Designing a minibinder against a Cellulomonas transferase

The target is a Cellulomonas transferase, or possibly one domain of it: MTRRTAGRVEFEDEQGQMVRYVRHENGRGPVAPTARVHEGAWLAETAYVEAGAIIGDGSRVGAGSWIDAGAVIGTDVLVDRNVHVGPGTHVGDGARIGAGARLGRDVLVEPRARVEADQVVDDGGRVRRRSSGYGMAA

The starting binder has 64 residues: QDSDYEVVIEPGRIYILFNGELHIFPVRLKGEDGDTDPNNPDVELDYLILFRIMLNRLRKKAEQ

Structure prediction before any mutation:
Amino acid sequence: MTRRTAGRVEFEDEQGQMVRYVRHENGRGPVAPTARVHEGAWLAETAYVEAGAIIGDGSRVGAGSWIDAGAVIGTDVLVDRNVHVGPGTHVGDGARIGAGARLGRDVLVEPRARVEADQVVDDGGRVRRRSSGYGMAA
Amino acid sequence: QDSDYEVVIEPGRIYILFNGELHIFPVRLKGEDGDTDPNNPDVELDYLILFRIMLNRLRKKAEQ
């Protein structure tokens, strides 16, 4: 039995344009052609990365997660399962994004910050790194 | 859990009924022998991920 996923997956959108993804070698997650995913990043087979997004070295993107257009994921970031990182959002180096979190458009997650599981961060919000005590993303 | 869609997957094509409208997406997969049968384990996951991408795009459009 040969279990081999094609390196390219394509569909025709409703405007007749071909939409293409190439599977990333490390983890096999589909990547849009203009996205730049570092070879040292890991993308789960069911995660995917849209056009213009960037994913830095050592980062991991969990199953079912999607990195939307133009989002920038830094180095050593952990994006857990079933996360949506919205368009243009920046996730700083070393940040951790909890399972099921939803980050809106143009959010800023500071380096080493943590987003809690199922947390929703509205468009333009900022999540700051907390050293102790109470923290609330806005 | 709400079900805002129905889906049919057939060789080379995915149909999604969403918000009362039928959306049809031709797909192209590069399996080892060009096999596009959605029940073939070599391409089954490709159909699943493409379906999810399509649905996510439809949902985003509906939110605007």
């Amino acid at each position: 039995m040969t279990r081999r996923t094609a390196g390219r997956v394509e569909f025709e959108d409703e405007q007749g344009q071909m939409v293409r993804y190439v599977r990333h070698e490390n983890g096999r997650g589909p990547v849009a052609p203009t996205a730049r995913v570092h070879e040292g990043a890991w993308l789960a087979e069911t995660a995917y990365v849209e056009a213009g997004a960037i994913i830095g070295d050592g980062s991991r993107v969990g199953a079912g997660s999607w990195i939307d257009a133009g989002a920038v994921i830094g180095t050593d970031v952990l994006v857990d399962r079933n996360v949506h990182v919205g368009p243009g959002t920046h996730v700083g180096d070393g940040a951790r994004i909890g399972a099921g979190a939803r980050l809106g458009r143009d959010v800023l997650v500071e380096p080493r910050a943590r987003v809690e599981a199922d947390q929703v961060v509205d468009d333009g919000g900022r999540v700051r790194r907390r050293s102790s005590g109470y923290g609330m993303a806005a | 859990q709400d079900s805002d869609y129905e889906v049919v997957i057939e060789p080379g094509r995915i149909y999604i009924l969403f918000n009362g409208e039928l959306h049809i997406f031709p797909v192209r997969l590069k399996g080892e022998d060009g096999d596009t049968d959605p029940n073939n384990p070599d391409v089954e996951l490709d159909y699943l991920i493409l379906f999810r991408i399509m649905l996510n795009r439809l949902r985003k459009k509906a939110e605007q």

The site centers on a target strand that carries Val9 and Phe11. The binder's third strand pairs with it through backbone hydrogen bonds to target Glu10 and Glu12. The binder's helix lies across the same side chains and continues over target Tyr21, Tyr48 and Trp66, with target Arg23, Glu50 and Asp68 offering charged partners.

Every structure and outcome here comes from a model's predictions, and nothing has been measured. Changes are always in the binder, and each variant is compared with the current lead, which at first is the starting design.

Q: What happens with arginine in place of Val27?

A: Predicted binding is much weaker. Val27, on the pairing strand, only grazes target Glu10 and Phe11, and the variant cannot be placed reliably on the target. A long, charged side chain may fit poorly where a compact, strand-favoring one sits.

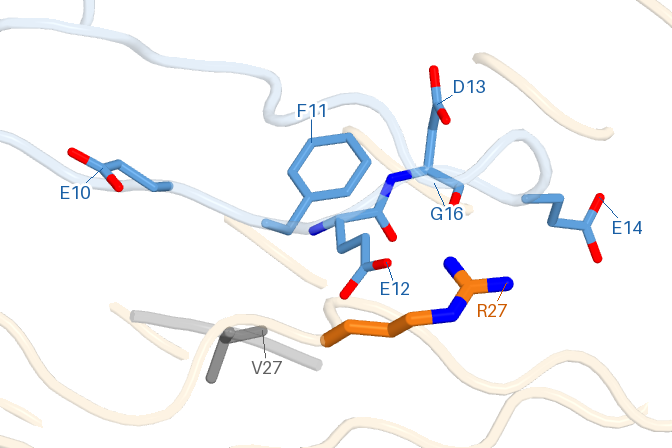
Arginine in place of Val27, laid onto the earlier design's pose near target Glu10, Phe11 and Glu12, with the old side chain gray, the new one orange and target residues blue. These views use one predicted model apiece and draw its polar contacts as dashes; some don't hold up in repeat predictions, and the text doesn't count them.

Q: How about tyrosine in place of Leu50, with glutamate in place of Arg57?

A: The pair brings a large predicted loss. In the helix, Leu50 rests on target Val9 and Phe11, while Arg57 hydrogen-bonds to target Tyr21 and forms a salt bridge with target Glu50. No dependable complex emerges. Crowding by the ring or repulsion between glutamates could be responsible.

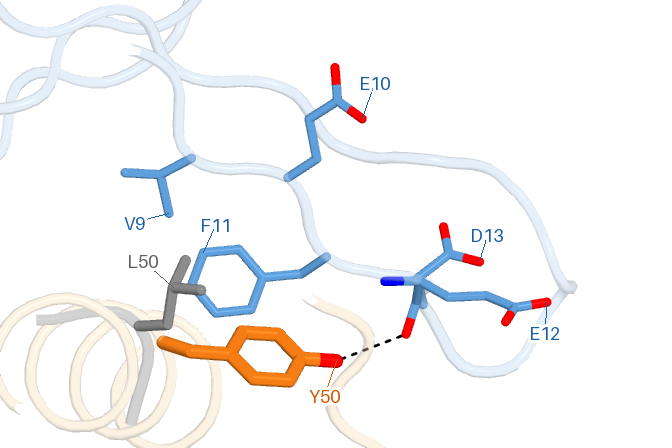
Tyrosine in place of Leu50, near target Val9, Glu10 and Phe11.

Q: And histidine in place of Leu50, with glutamine in place of Lys60?

A: This variant scores far below the current lead, with its position on the target uncertain. Histidine puts a polar ring against a hydrophobic patch. Glutamine removes the charge of Lys60, which lies on target Trp66 and pairs with target Asp68. Either change could matter.

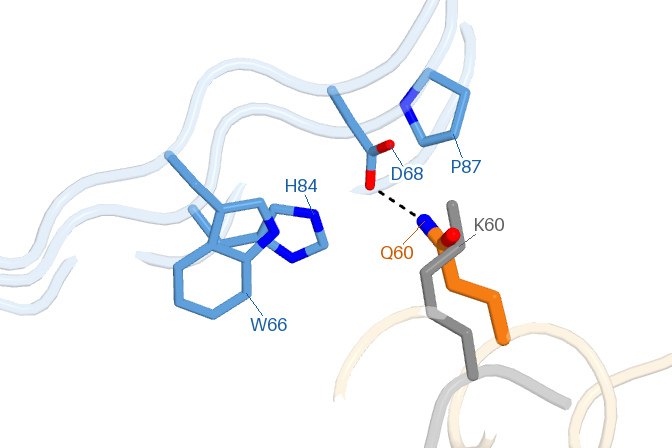
Glutamine in place of Lys60, near target Trp66 and Asp68.

Q: What does leucine in place of Phe51 do?

A: Predicted affinity is about the same. Neither side chain makes lasting contact with the target from this helix position, which probably explains the indifference. Phe51 stays.

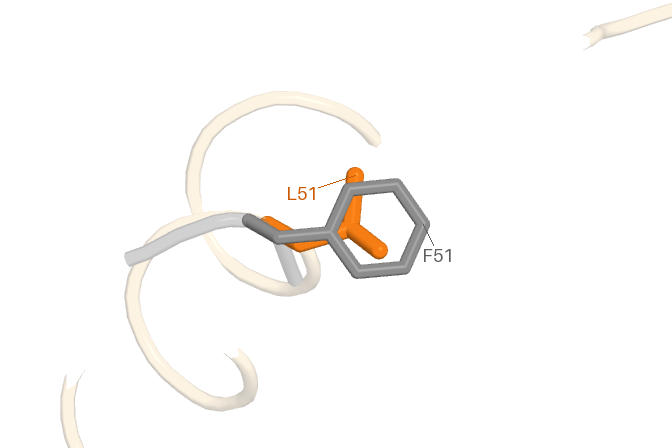
Leucine in place of Phe51, with no target residue close enough to draw.

Q: What follows from arginine in place of Phe25, with isoleucine in place of Met54?

A: Predicted affinity is far lower, and the model finds no convincing arrangement. Phe25 on the strand covers target Phe11 and Glu14, while Met54 reaches target Phe11 from the helix. Disturbing this hydrophobic cluster is a plausible cause, though the variant cannot separate the two changes.

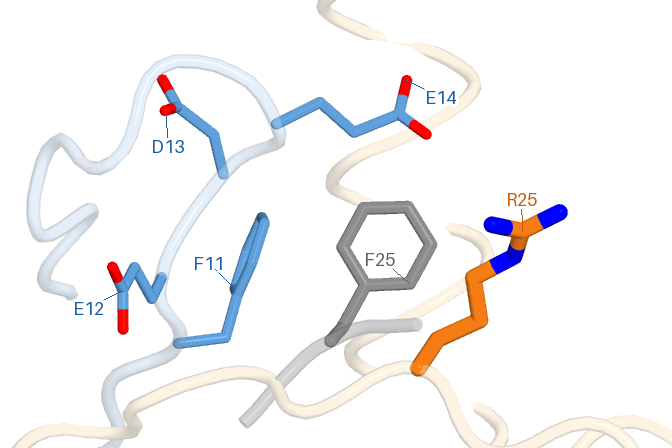
Arginine in place of Phe25, laid onto the earlier design's pose near target Phe11 and Glu14.

Q: How does phenylalanine in place of Asn56 fare?

A: It scores far below the current lead. Asn56, in the helix, hydrogen-bonds to target Tyr48 and touches target Trp66; the variant has no trustworthy placement. Phenylalanine cannot make that bond and may be too large, even among aromatic neighbors.

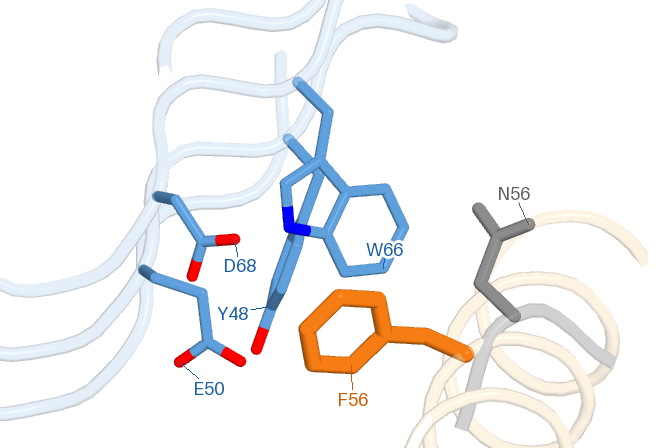
Phenylalanine in place of Asn56, near target Tyr48 and Trp66.

Q: What about phenylalanine in place of Leu50?

A: Predicted binding is weaker. The ring still meets target Val9 and Phe11, but binder Phe25 and Ile53 both lose touch with that Phe11. The extra bulk seems to displace its neighbors, so the starting design remains the current lead.

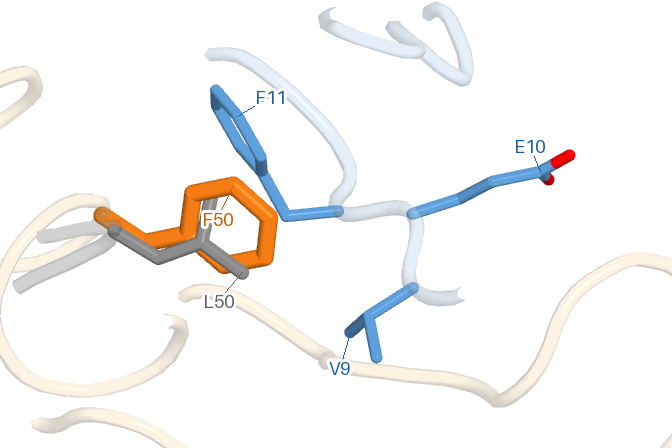
Phenylalanine in place of Leu50, near target Val9 and Phe11.

Q: What comes of aspartate in place of Lys30?

A: The result is a large predicted gain. Lys30, in the loop just after the pairing strand, holds its positive charge near target Arg8. Asp30 instead makes a backbone hydrogen bond with that arginine. Binder Asp46 also picks up target Ala6, and binder Leu50 reaches target Glu10. Relieving the repulsion probably lets the strand pairing extend. This variant becomes the current lead.

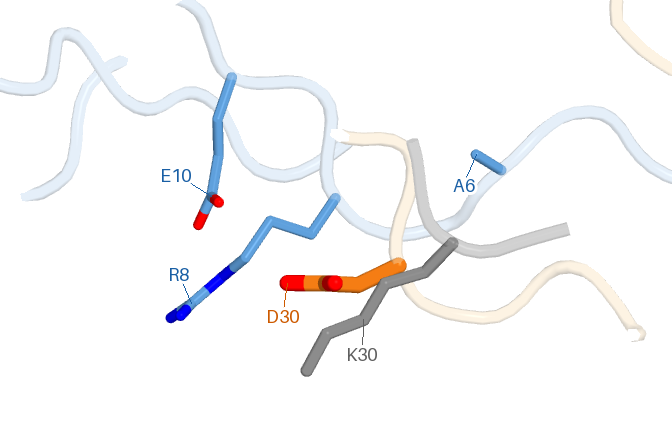
Aspartate in place of Lys30, near target Ala6, Arg8 and Glu10.

Q: What does isoleucine in place of Met54 do by itself?

A: Predicted affinity is higher, and the change is carried forward. Both side chains lie against target Phe11, and binder Asp46 actually loses its hold on target Thr5 and Ala6, so the contacts do not explain the gain. The result does make arginine at 25 the likelier source of the earlier paired loss.

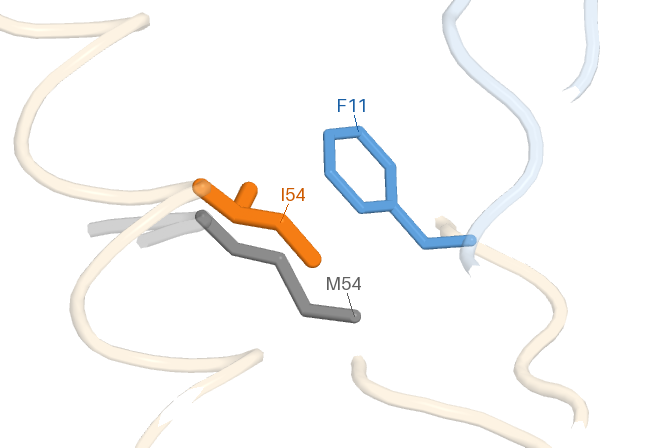
Isoleucine in place of Met54, beside target Phe11.

Q: How about aspartate in place of Gly31, with phenylalanine in place of Leu45?

A: The variant scores below the current lead. Gly31, in the loop, brushes target Arg8 and Glu10, whereas aspartate finds no steady partner. In the helix, Phe45 adds target Thr46 to leucine's contact with target Glu45. Yet binder Asp30 loses a hydrogen bond to the backbone of target Arg8, and binder Lys60 leaves target Trp66. A less flexible loop or a bulkier helix may shift the fit.

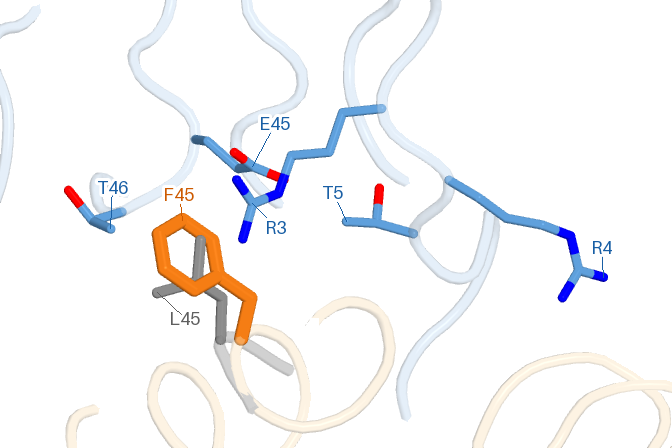
Phenylalanine in place of Leu45, near target Thr5, Glu45 and Thr46.

Q: What happens with phenylalanine in place of Leu29 and alanine in place of Leu45?

A: Predicted binding is stronger, making this the current lead. Phe29, on the strand, sits against target Val9 as leucine does. Ala45 gives up target Glu45 and only skims target Thr5 and Arg23. Binder Arg28 gains a salt bridge with target Glu10, though it also nears the like charge of target Arg20. Binder Asp42 meets target Arg4, while binder Ile53 leaves target Phe11. The binder appears to settle differently, and neither change can be credited alone.

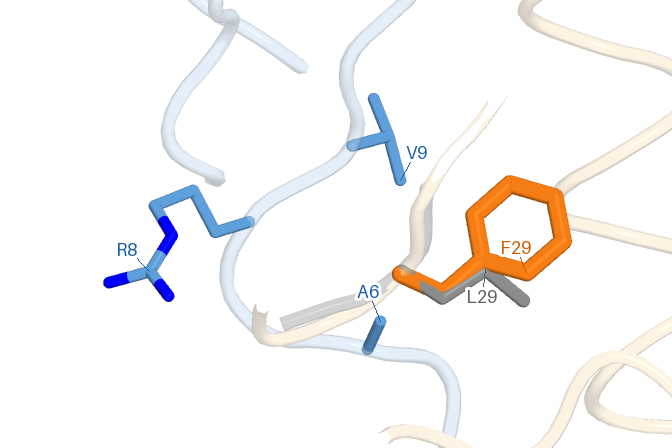
Phenylalanine in place of Leu29, near target Ala6, Arg8 and Val9.

Q: What is the effect of isoleucine in place of Pro26?

A: There is a large predicted loss. The strand keeps its backbone hydrogen bond to target Glu12, but proline's packing against that residue goes. So do the salt bridge from binder Arg28 to target Glu10 and the contact of binder Leu50 with target Phe11. Proline's rigid ring may set the strand's shape.

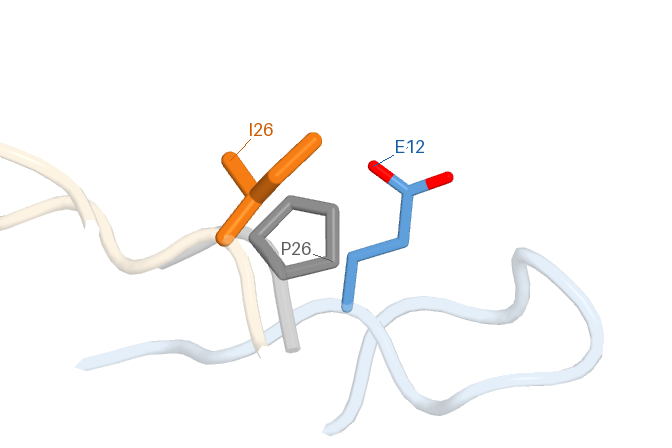
Isoleucine in place of Pro26, beside target Glu12.

Q: And alanine in place of Pro26, with arginine in place of Ile53?

A: Predicted affinity is much lower, with no well-defined complex. Alanine removes the proline ring next to target Glu12, and arginine brings a charge to where Ile53 nestles against target Tyr21 and Tyr48. Since replacing the proline alone is already costly, the arginine's share is unclear.

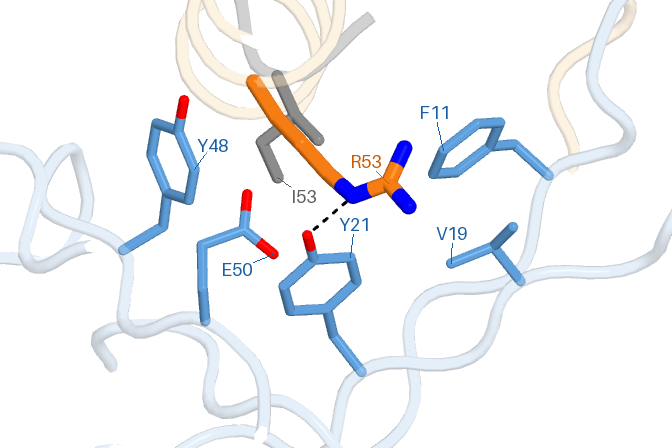
Arginine in place of Ile53, near target Phe11, Tyr21 and Tyr48.

Q: What does glutamate in place of Gln64 do?

A: The variant scores about level with the current lead and is not kept. Gln64, the binder's last residue, hardly reaches target Arg105, and glutamate forms no stable contact. Opposite charges probably offer little at a mobile chain end.

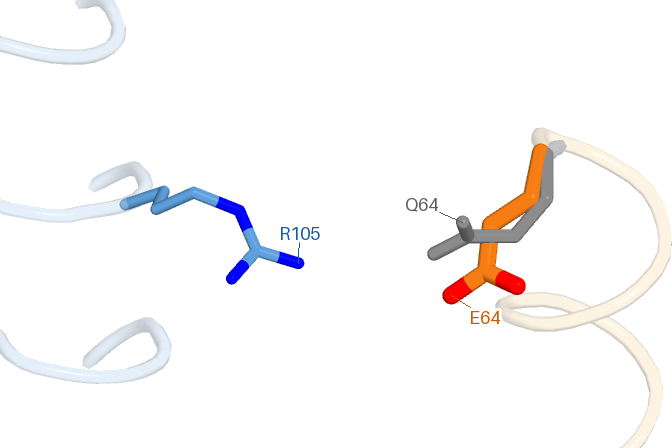
Glutamate in place of Gln64, near target Arg105.

Q: How does serine in place of Lys60 fare?

A: Predicted binding is weaker. Lysine lays its chain on target Trp66 and its charge beside target Asp68; serine, apparently too short, engages neither. Elsewhere, binder Asp30 gains a salt bridge with target Arg8 but loses target Ala6 and Gly7.

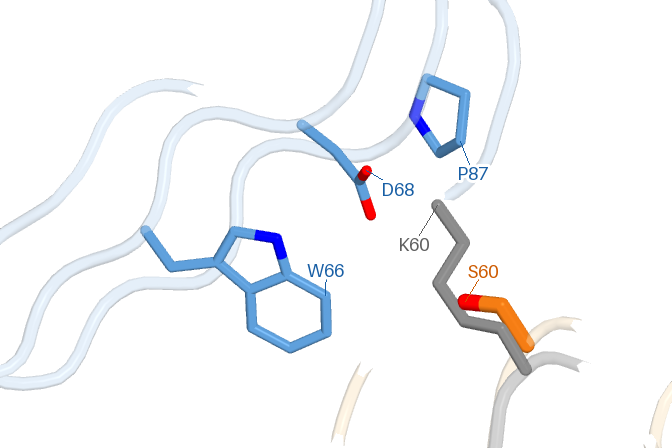
Serine in place of Lys60, near target Trp66, Asp68 and Pro87.

Q: What does phenylalanine in place of Leu50 do in the current lead?

A: Here it brings a large predicted loss. Like leucine, it touches target Val9, Glu10 and Phe11, but the surroundings rearrange. Binder Arg28 stops packing against target Glu10 and binder Asp30 leaves target Ala6, while new contacts, including binder Ile53 with target Phe11, do not compensate. Every ring tried at 50 appears in a lower-scoring variant, suggesting a space sized for leucine.

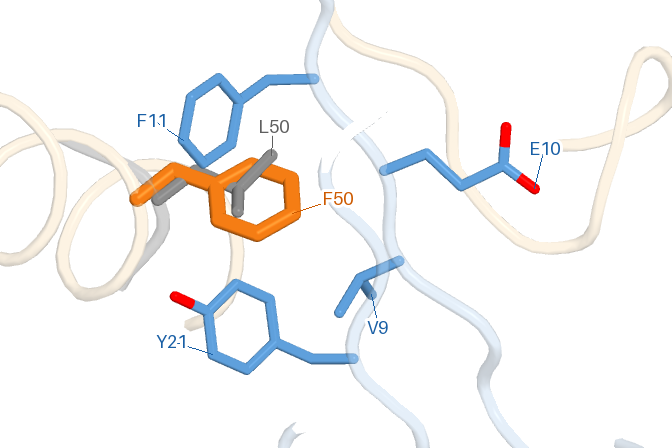
Phenylalanine in place of Leu50, near target Val9, Glu10, Phe11 and Tyr21.

Q: What about asparagine in place of Asp30, with glutamine in place of Arg57?

A: Predicted affinity barely moves, so the current lead stands. Asn30 preserves aspartate's contact with target Ala6 and its hydrogen bonds to the backbone of target Gly7 and Arg8. Gln57 leaves target Phe11, keeps the bond to target Tyr21 and trades the salt bridge with target Glu50 for a hydrogen bond. Unless the changes offset each other, the earlier gain at 30 seems not to need a negative charge.

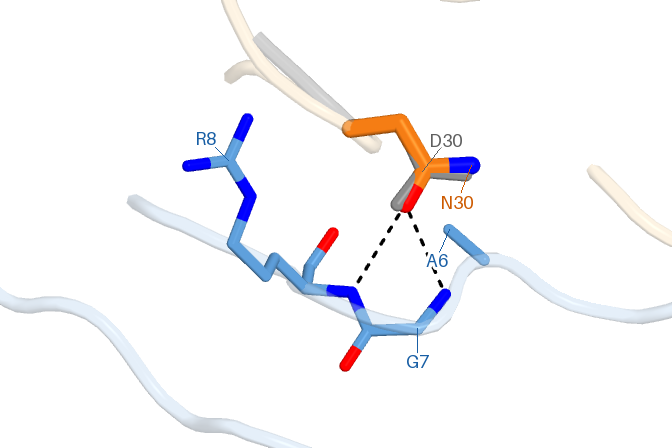
Asparagine in place of Asp30, near target Ala6, Gly7 and Arg8.

Q: What happens with leucine in place of Ile54?

A: Predicted binding is essentially unchanged. Both residues press against target Phe11, so either branched hydrophobic side chain appears to serve. Ile54 stays.

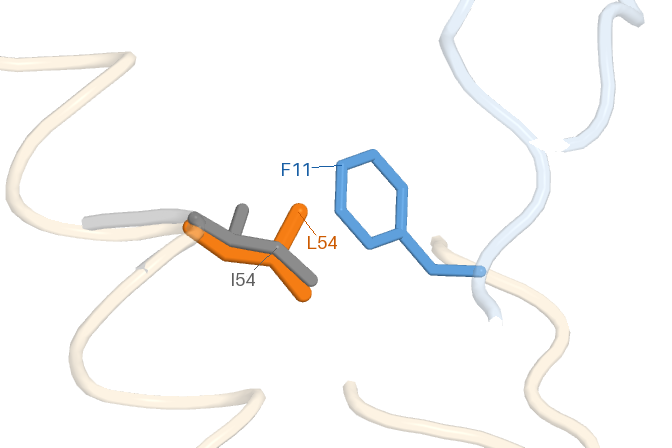
Leucine in place of Ile54, beside target Phe11.

Q: How does leucine in place of Arg57 fare?

A: It scores about the same as the current lead and is not adopted. Leucine keeps the contact with target Phe11 but gives up the polar links to target Tyr21 and Glu50. Binder Lys61 gains a salt bridge with target Glu14, which may compensate. Arginine's charge looks dispensable here.

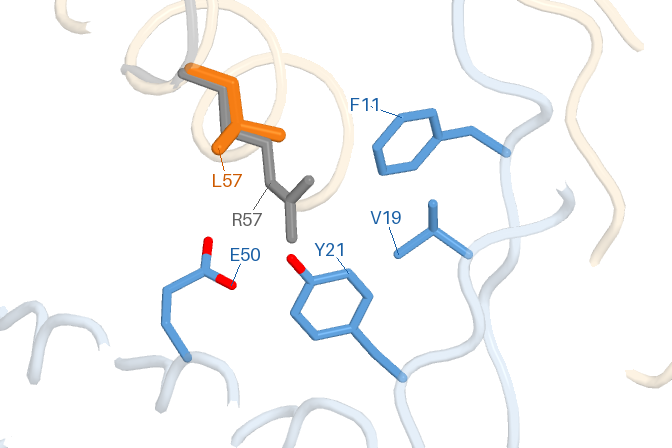
Leucine in place of Arg57, near target Phe11, Tyr21 and Glu50.

The best design overall has phenylalanine in place of Leu29, aspartate in place of Lys30, alanine in place of Leu45 and isoleucine in place of Met54. It scores far above the start, and its interface is predicted with confidence.

Its sequence is: QDSDYEVVIEPGRIYILFNGELHIFPVRFDGEDGDTDPNNPDVEADYLILFRIILNRLRKKAEQ

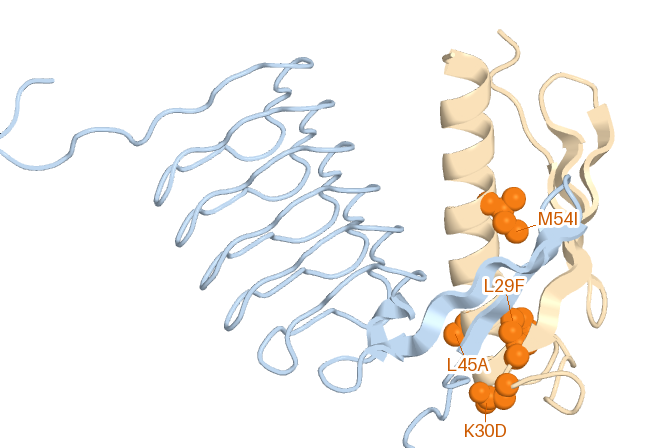
The whole final complex, with the target pale blue, the binder pale orange and side chains that differ from the start as orange spheres.

For this target, the predictions favor a binder strand paired with target Arg8, Glu10 and Glu12. Keep proline at binder position 26 and valine at 27, and put aspartate, or probably asparagine, at 30. Around target Val9 and Phe11, they favor close hydrophobic packing, with leucine at 50, isoleucine or leucine at 54, and probably phenylalanine at 25. Phenylalanine at 29 and alanine at 45 are supported as a pair.

Along the helix, they favor asparagine at 56 for target Tyr48 and a long, positive lysine at 60 for target Trp66 and Asp68. Ile53 sits on the target's tyrosines but is never varied alone. Position 57 accepts arginine, leucine and probably glutamine, while 51 and 64 tolerate the changes tried. The predictions argue against a positive charge at 30, arginine at 27 and probably 25, rings at 50 and 56, and any replacement tried for Pro26.